A histidine on the face of a helix, the kind of residue Hpt domains use to relay phosphoryl groups, marked one edge of the binding site. The target was an Hpt domain-containing protein from Eubacteriales, possibly one domain of it, and the binder was a 77-residue minibinder that laid a β-sheet across its helices. Every structure and outcome here was computed, not measured.

Target sequence: MNRNDALRAYGVNLNEVMERFINDEALYYDCLNAFIDDPSFYGLHDAILAKEYETAFHHAHTLKGVASNLGLSPLLTAVADIVEPLRKHDYSNLEQQYDAVRTEREKLQQILAG

Starting binder: MRKRKKPDVEVFIIDEDDDNSFIVVRTKNGNVLMITFTGNFLVFRYRSKTLELDPSNLSEEEILEKAKEFIEEVESQ

Modelled complex:
């Protein structure tokens, strides 16, 4: 299965995304590769562990914006699910919520590696 | 000594709607700086570094100049 087919199976509407990226597929993949290794994924986890919840919110919120623009719907859902508790100062489930984000990132890493 | 020319970059404004913008600045070497608007903040992400800015009173041109400066700063490290 080629990478485009794997992204479609993951949940990316590639037609919509390519229109947004003016049919520059290389740019889209450059952004995907840069994003999936973005230190904000680790910064989110580190901030949660340090109980620096304002910092965690900023990382999660920025990840949400990028995931939305790259059309990464399952990752976007996972990130949105941690952004709202952080906004409301509800820290009771952050490990499970972060784990969902990590899982979606790992799926995308496998697609881009592969 | 003359000021060095600003680096040549490709700028892509990727905008799904009027309320949300995503700007990508691609360097000659293929590295990308991503600019997102998050609430009242503007966030630059380049390689392993981030920079948060208050976008109030900044034009798009000024934002792009700050992005190029950030790229140069990170690359000098």
């Amino acid at each position: 299965m080629n990478r485009n087919d794997a992204l479609r199976a993951y949940g990316v509407n590639l037609n919509e995304v390519m229109e947004r990226f003016i049919n520059d597929e290389a740019l889209y993949y450059d952004c995907l590769n840069a994003f999936i290794d973005d230190p904000s994924f680790y910064g989110l986890h580190d901030a949660i562990l340090a109980k620096e919840y304002e910092t965690a919110f900023h990382h999660a919120h920025t990840l949400k914006g990028v995931a939305s623009n790259l059309g990464l719907s399952p990752l976007l859902t996972a990130v949105a699910d941690i952004v709202e508790p952080l906004r409301k100062h509800d820290y009771s489930n952050l490990e499970q919520q972060y784990d969902a984000v990590r899982t979606e990132r790992e799926k995308l890493q496998q697609i881009l590696a592969g | 000594m003359r000021k060095r020319k600003k680096p040549d970059v490709e700028v892509f404004i990727i905008d799904e709607d009027d309320d949300n913008s995503f700007i990508v600045v691609r360097t000659k070497n293929g590295n990308v700086l991503m600019i997102t608007f998050t609430g009242n903040f503007l966030v630059f992400r380049y390689r392993s570094k981030t920079l948060e800015l208050d976008p109030s009173n900044l034009s798009e041109e000024e934002i792009l100049e700050k992005a190029k400066e950030f790229i140069e700063e990170v690359e000098s490290q």

Each design was made from the best so far, called the template, and compared with it. Substitutions always refer to the binder.

## Design 1

Phe22 to Val, Val24 to Ile, Arg26 to Ile and Arg45 to Asn came together. Phe22 had rested on target Asn69 and Leu70, Val24 on Cys31, and the arginines had formed salt bridges to Asp24 and Asp38, respectively. The resulting binder was predicted to be far looser than the template. No reliable pose emerged, perhaps because an aromatic contact and charge pairing were removed at once.

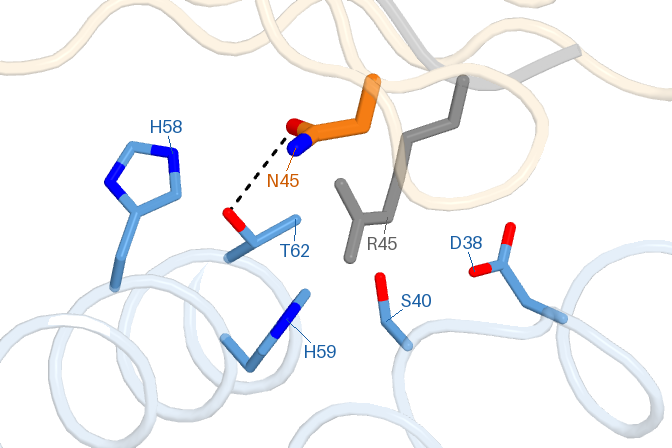
Arg45 to Asn near target Asp38 and Thr62, with the old side chain gray, the new one orange and target residues blue. The close-ups each come from a single predicted structure, whose polar contacts are dashed; only those that persist from model to model count as bonds in the text.

## Design 2

This design made Phe12 to Trp, Ile14 to Val, Met34 to Leu and Glu52 to Val. Phe12 had touched target Ile22 and Leu27, Ile14 had met Arg20 and Phe21, Met34 had covered Ala34 and Phe35, and Glu52 had grazed His58. The modelled complex appeared much less stable. Its geometry was too uncertain to single out a cause.

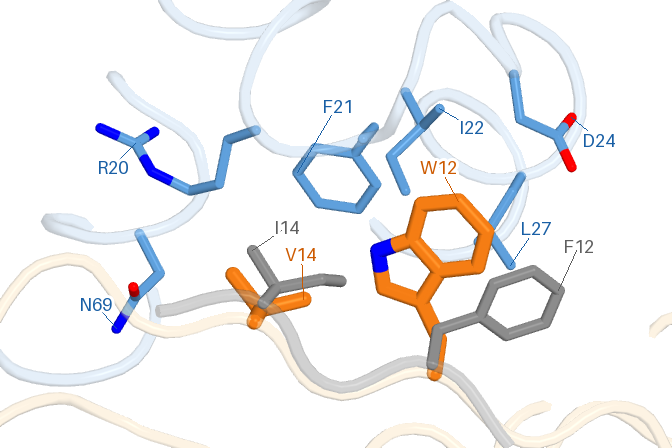
Phe12 to Trp and Ile14 to Val near target Arg20, Phe21, Ile22 and Leu27.

## Design 3

Met1 to Gly accompanied Ser48 to Gly. Met1 had no lasting contact, and Ser48 only brushed target Pro39. The pair boosted predicted binding and became the template. Gly48 still brushed Pro39, while Gly1 made a backbone-to-backbone hydrogen bond with target Arg20. Shedding the side chain may have let the terminus approach more closely.

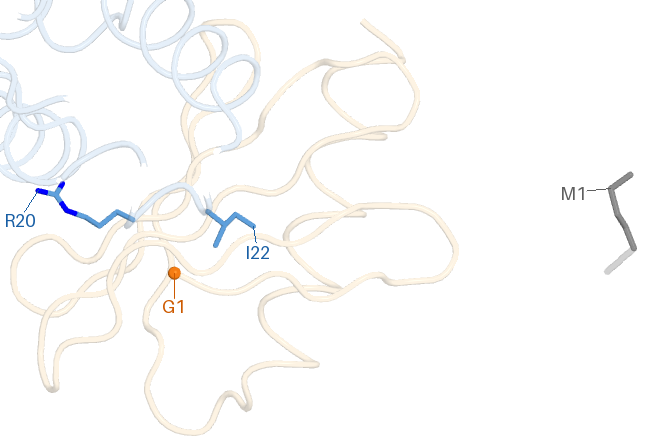
Met1 to Gly near target Arg20 and Ile22, with the old binder laid onto the new pose.

## Design 4

The substitutions were Ile14 to Pro, Asp15 to Ser, Asp17 to Glu and Arg45 to Phe. Ile14 had lain on target Arg20 and Phe21, Asp15 had grazed Asn69, Asp17 was free, and Arg45 had paired with Asp38. Predicted binding dropped sharply. Pro14 kept its neighbours and Phe45 lay on target Asp38, Ser40 and Thr62, while binder Arg26 switched from Asp24 to Asp30. Proline, lacking a backbone NH, may have disturbed the strand.

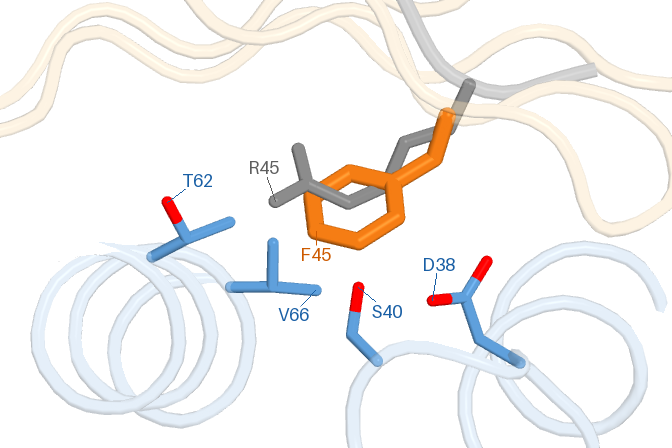
Arg45 to Phe near target Asp38, Ser40 and Thr62.

## Design 5

Ile14 to Lys and Phe22 to Ile altered neighbouring strands. Both old residues had touched target Phe21, with Phe22 also reaching Asn69 and Leu70. This binder was expected to hold the target far more loosely. It could not be placed with confidence; a charge and a shorter side chain plausibly suited this largely nonpolar patch poorly.

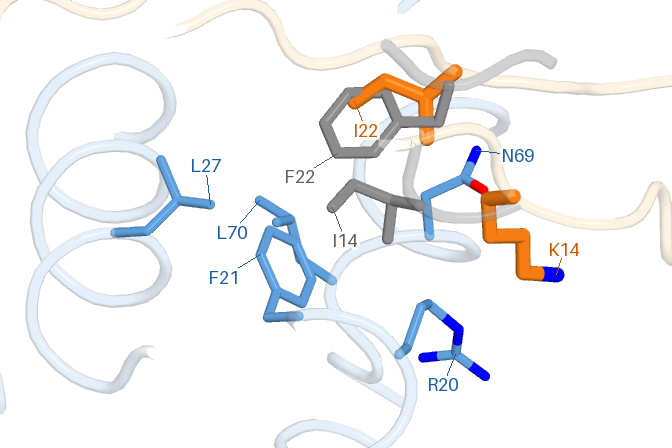
Ile14 to Lys and Phe22 to Ile near target Phe21, Asn69 and Leu70.

## Design 6

Ile14 to Thr and Phe22 to Ala changed the same residues flanking target Phe21. Carrying them, the computed complex appeared far less stable. Again there was no dependable pose, suggesting that the patch needed nonpolar bulk from at least one of these positions.

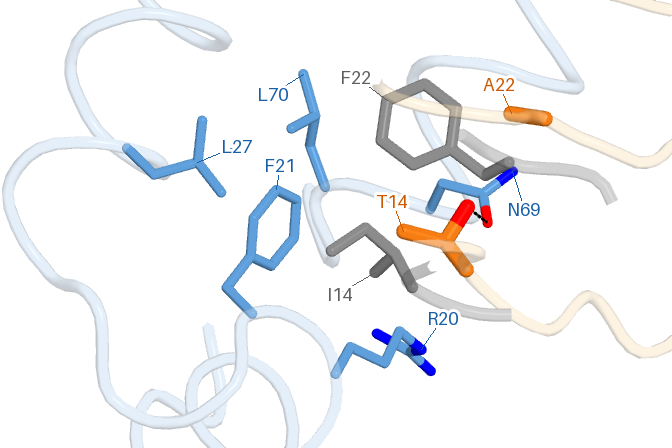
Ile14 to Thr and Phe22 to Ala near target Arg20, Phe21 and Leu70.

## Design 7

Asp15 to Pro, Arg45 to Gln and Gly48 to Trp were combined. Asp15 and Gly48 had skimmed target Asn69 and Pro39, respectively, and Arg45 had engaged Asp38 and Thr62. Their effect was to reduce predicted binding greatly. Gln45 touched Asp38 without a salt bridge, Trp48 gained no real packing, and binder Glu52 lost target His58. Another strand proline may have contributed.

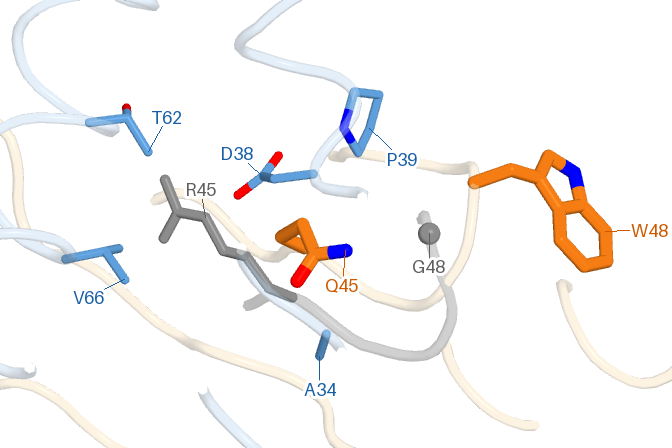
Arg45 to Gln and Gly48 to Trp near target Asp38, Pro39 and Thr62.

## Design 8

Asp15 to Asn, Ser21 to Gly and Phe41 to Tyr came next. Asp15 had grazed target Asn69, and the other two had no consistent partner in the template. Predicted binding rose markedly, and this became the template. Asn15 hydrogen-bonded to Asn69, Tyr41 settled against target His58, and the unchanged binder Asn20 bonded to Ser68 and Asn69. An amide can donate hydrogen bonds where a carboxylate cannot, and glycine may have eased the loop into place, though no substitution was tested alone.

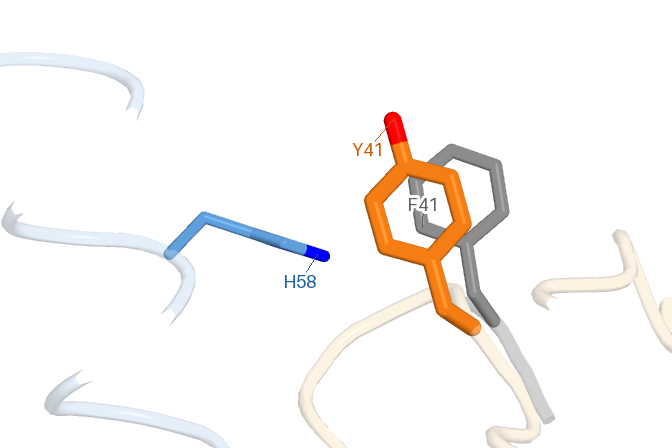
Phe41 to Tyr beside target His58.

## Design 9

Phe22 to Met was joined by Asn40 to Asp. Phe22 had spanned target Phe21, Val66, Asn69 and Leu70, while Asn40 had no partner. The binder was predicted to be about as tight as the template, which was retained. Met22 touched only Asn69 and Asp40 stayed free, but binder Gly1 gained a backbone bond to target Glu19 and Val32 reached Cys31. Those gains may have offset the lost ring.

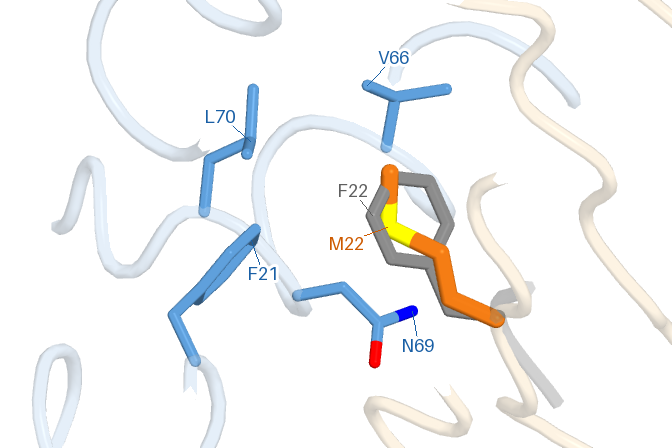
Phe22 to Met near target Phe21, Val66, Asn69 and Leu70.

## Design 10

This design carried Gly1 to Met, Phe12 to Tyr, Tyr41 to Lys and Lys68 to Ile. Gly1 had bonded to target Arg20, Phe12 had touched Leu27, Tyr41 had met His58, and Lys68 made no contact. The modelled complex appeared less stable. Tyr12 kept Leu27, but Met1 and Lys41 lost their partners, the likeliest cost.

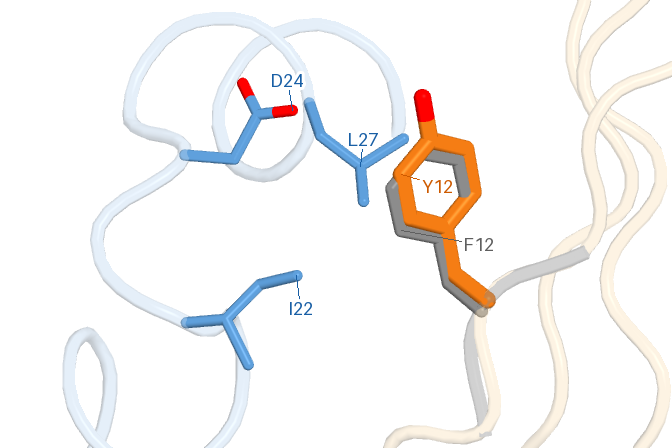
Phe12 to Tyr near target Ile22, Asp24 and Leu27.

## Design 11

Phe12 to Leu, Arg26 to Lys, Tyr41 to Thr and Glu52 to Arg were made together. The first two had shared target Leu27, with Arg26 also bridging to Asp24, and the last two had held His58. The set cut predicted binding substantially. Leu12 spread onto target Phe21 and Ile22, and Lys26 paired with Asp30. However, Thr41 left His58, Arg52 made no hydrogen bond there, and binder Gly1 and Asn20 lost theirs, which probably outweighed the added packing.

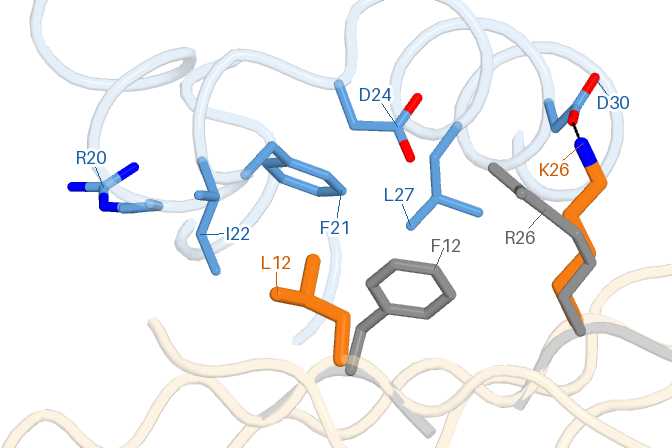
Phe12 to Leu and Arg26 to Lys near target Phe21, Asp24, Leu27 and Asp30.

## Design 12

The substitutions were Ile14 to Phe, Tyr41 to Val, Arg45 to Gln and Glu52 to Gln. Ile14 had touched target Arg20 and Phe21, Tyr41 and Glu52 had held His58, and Arg45 had engaged Asp38, Ser40, Thr62 and Val66. Computed binding fell steeply. Phe14 kept its partners and Gln45 hydrogen-bonded to Asp38, but neither Val41 nor Gln52 held His58. Releasing that histidine, along with the bonds from binder Gly1 and Asn20, was a plausible cause.

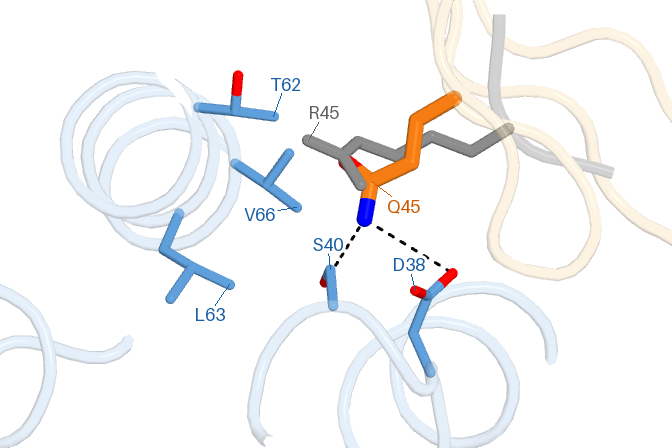
Arg45 to Gln near target Asp38, Ser40, Thr62 and Val66.

## Design 13

Phe22 to Lys and Val24 to Leu changed the middle of the sheet. Phe22 had covered target Phe21, Val66, Asn69 and Leu70, and Val24 had met Leu27 and Cys31. The result was a far looser binder in the prediction. No trustworthy pose was found, possibly because burying a lysine among nonpolar residues is costly.

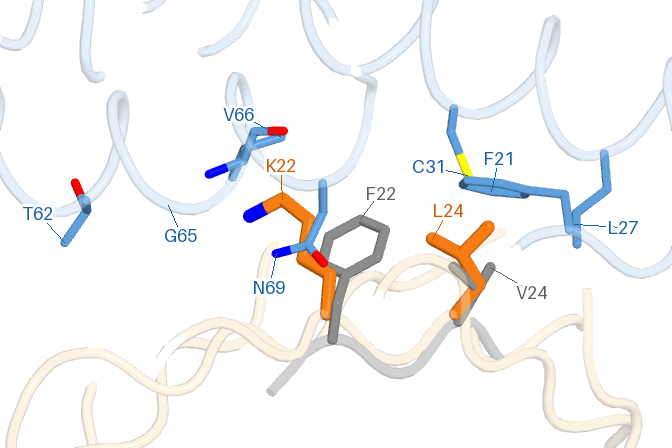
Phe22 to Lys and Val24 to Leu near target Phe21, Leu27 and Cys31, with the variant laid onto the earlier pose.

## Design 14

Lys3 to Asn was paired with Asn15 to Gln. Lys3 had brushed target Ile22, and Asn15 had hydrogen-bonded to Asn69. With these, the predicted complex appeared much less stable. Asn3 was free, Gln15 merely skimmed target Arg20 and Asn69, and binder Gly1 and Asn20 lost their hydrogen bonds. One extra methylene may have put the amide out of register.

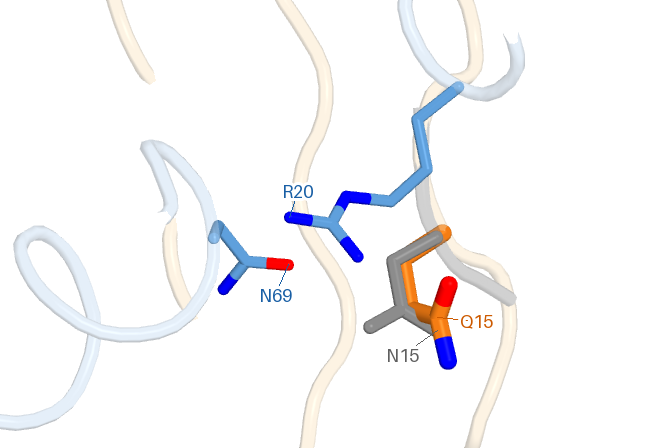
Asn15 to Gln near target Arg20 and Asn69.

## Design 15

This design made Gly1 to Met, Arg2 to Lys, Ile14 to Lys and Gly48 to Ser. Gly1 and Ile14 had engaged target Arg20, Ile14 also Phe21, while Arg2 and Gly48 had grazed Ile22 and Pro39, respectively. Together they greatly weakened predicted binding. Of the four, only Lys14 kept a contact, with Arg20, and binder Asn15 and Asn20 lost their bonds to target Asn69. A positive charge beside arginine may have unsettled this edge.

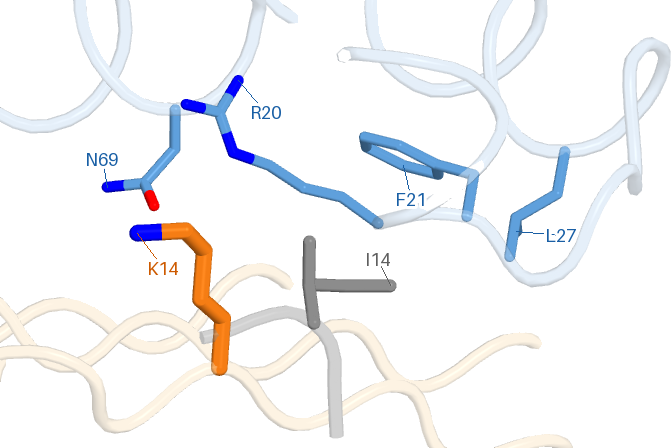
Ile14 to Lys near target Arg20, Phe21 and Asn69.

## Design 16

Lys6 to Leu, Glu16 to Asp, Met34 to Leu and Arg45 to Leu were combined. The first two had no steady partners, Met34 had covered target Cys31, Ala34 and Phe35, and Arg45 had engaged Asp38, Ser40, Thr62 and Val66. Predicted binding rose, making this the template. Leu34 kept only Cys31, and Leu45 only Asp38, but binder Thr36 now met target Gly65 and Thr50 met Pro39. Shorter side chains may have let the sheet sit closer, and the Asp38 salt bridge appeared dispensable.

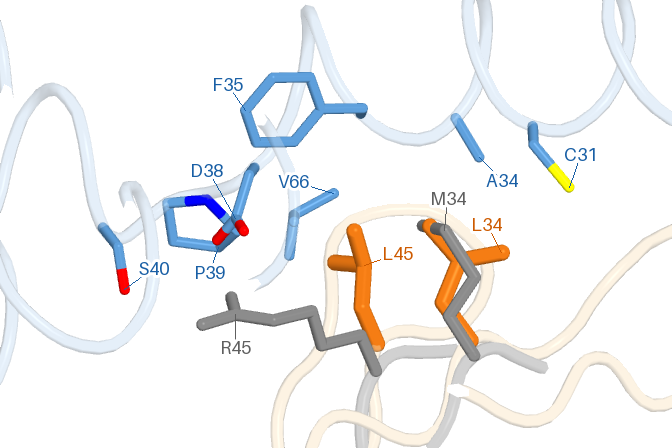
Met34 to Leu and Arg45 to Leu near target Cys31, Phe35 and Asp38.

## Design 17

Lys3 to Arg, Gly21 to Tyr, Leu34 to Ala and Leu45 to Met followed. The old residues had, in order, grazed target Ile22 and Asn69 and pressed on Cys31 and Asp38. This binder was modelled as far looser than the template. Arg3 bridged to target Asp24 and Met45 added Thr62 and Val66, but Tyr21 gained nothing and Ala34 lost contact. Binder Phe22 and Val24 slipped off Leu70 and Leu27, suggesting a loosened centre.

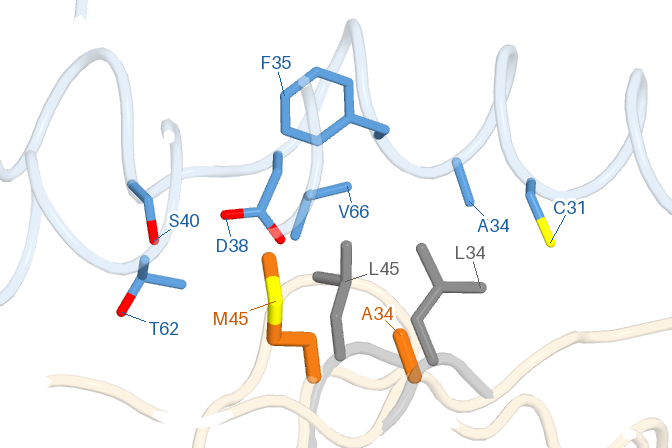
Leu34 to Ala and Leu45 to Met near target Cys31, Asp38, Thr62 and Val66.

## Design 18

The substitutions were Phe12 to Met, Tyr41 to Leu, Leu45 to Met and Glu52 to Arg. Phe12 had touched target Leu27, Leu45 had met Asp38, and Tyr41 and Glu52 had held His58. The complex appeared less stable in the model. Both methionines reached more target residues, but Leu41 hardly met His58 and Arg52 bonded to His59 instead. That shift, and lost packing by binder Phe22, Thr36 and Thr50, probably mattered more.

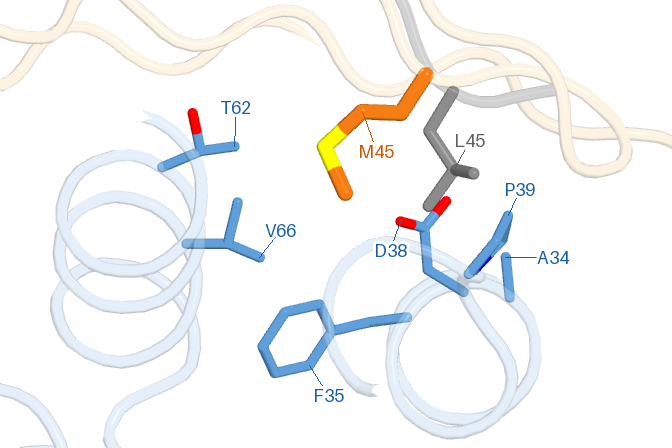
Leu45 to Met near target Asp38, Thr62 and Val66.

## Design 19

Val32 to Pro, Leu34 to Ile and Glu52 to Met replaced residues that had touched target Asp30, Cys31 and His58, respectively. They reduced predicted binding considerably. All kept those neighbours, but Met52 could not replace the hydrogen bond, and binder Phe22 left Leu70 while Val24 and Arg26 left Leu27. Proline may have distorted the strand.

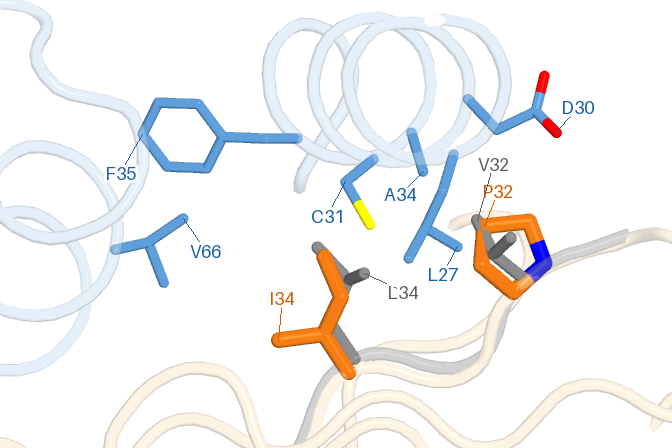
Val32 to Pro and Leu34 to Ile near target Asp30 and Cys31.

## What the predictions favored

Design 16 was the best overall, accumulating the substitutions of Designs 3, 8 and 16. Its interface was modelled confidently, and its predicted binding far exceeded that of the starting binder.

Final binder: GRKRKLPDVEVFIINDDDDNGFIVVRTKNGNVLLITFTGNYLVFLYRGKTLELDPSNLSEEEILEKAKEFIEEVESQ

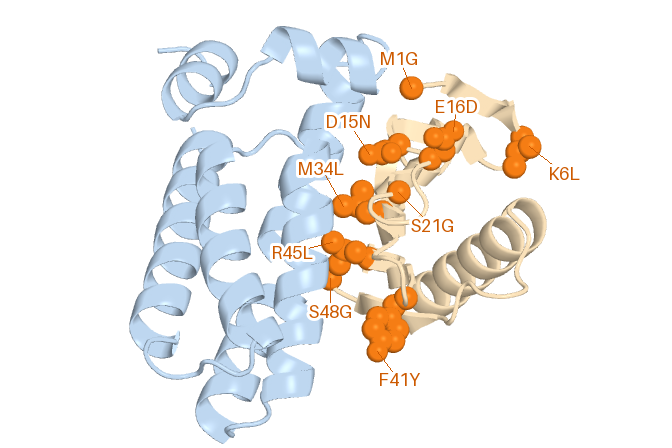
The final complex, with the target pale blue, the binder pale orange and side chains that differ from the start as orange spheres.

Because substitutions came in groups, preferences at single positions remained inferences. The predictions favored a nonpolar centre, with binder Phe12, Ile14, Phe22, Val24 and Leu34 covering target Phe21, Leu27, Cys31, Val66 and Leu70. Methionine appeared tolerable at binder position 22, and leucine could stand in for arginine at 45.

Around that centre they favored well-placed polar groups: short amides at binder positions 15 and 20 for target Asn69 and Ser68, glycine at 1 for the backbone of Arg20, and arginine at 26 for Asp24. Target His58 was best served by the ring of binder Tyr41 and the carboxylate of Glu52, and the best design kept glycines at 21 and 48.

The predictions disfavored designs with prolines in the strands, lysine or small side chains in the nonpolar centre, or extra packing gained at the expense of the hydrogen bonds to target Asn69 and His58.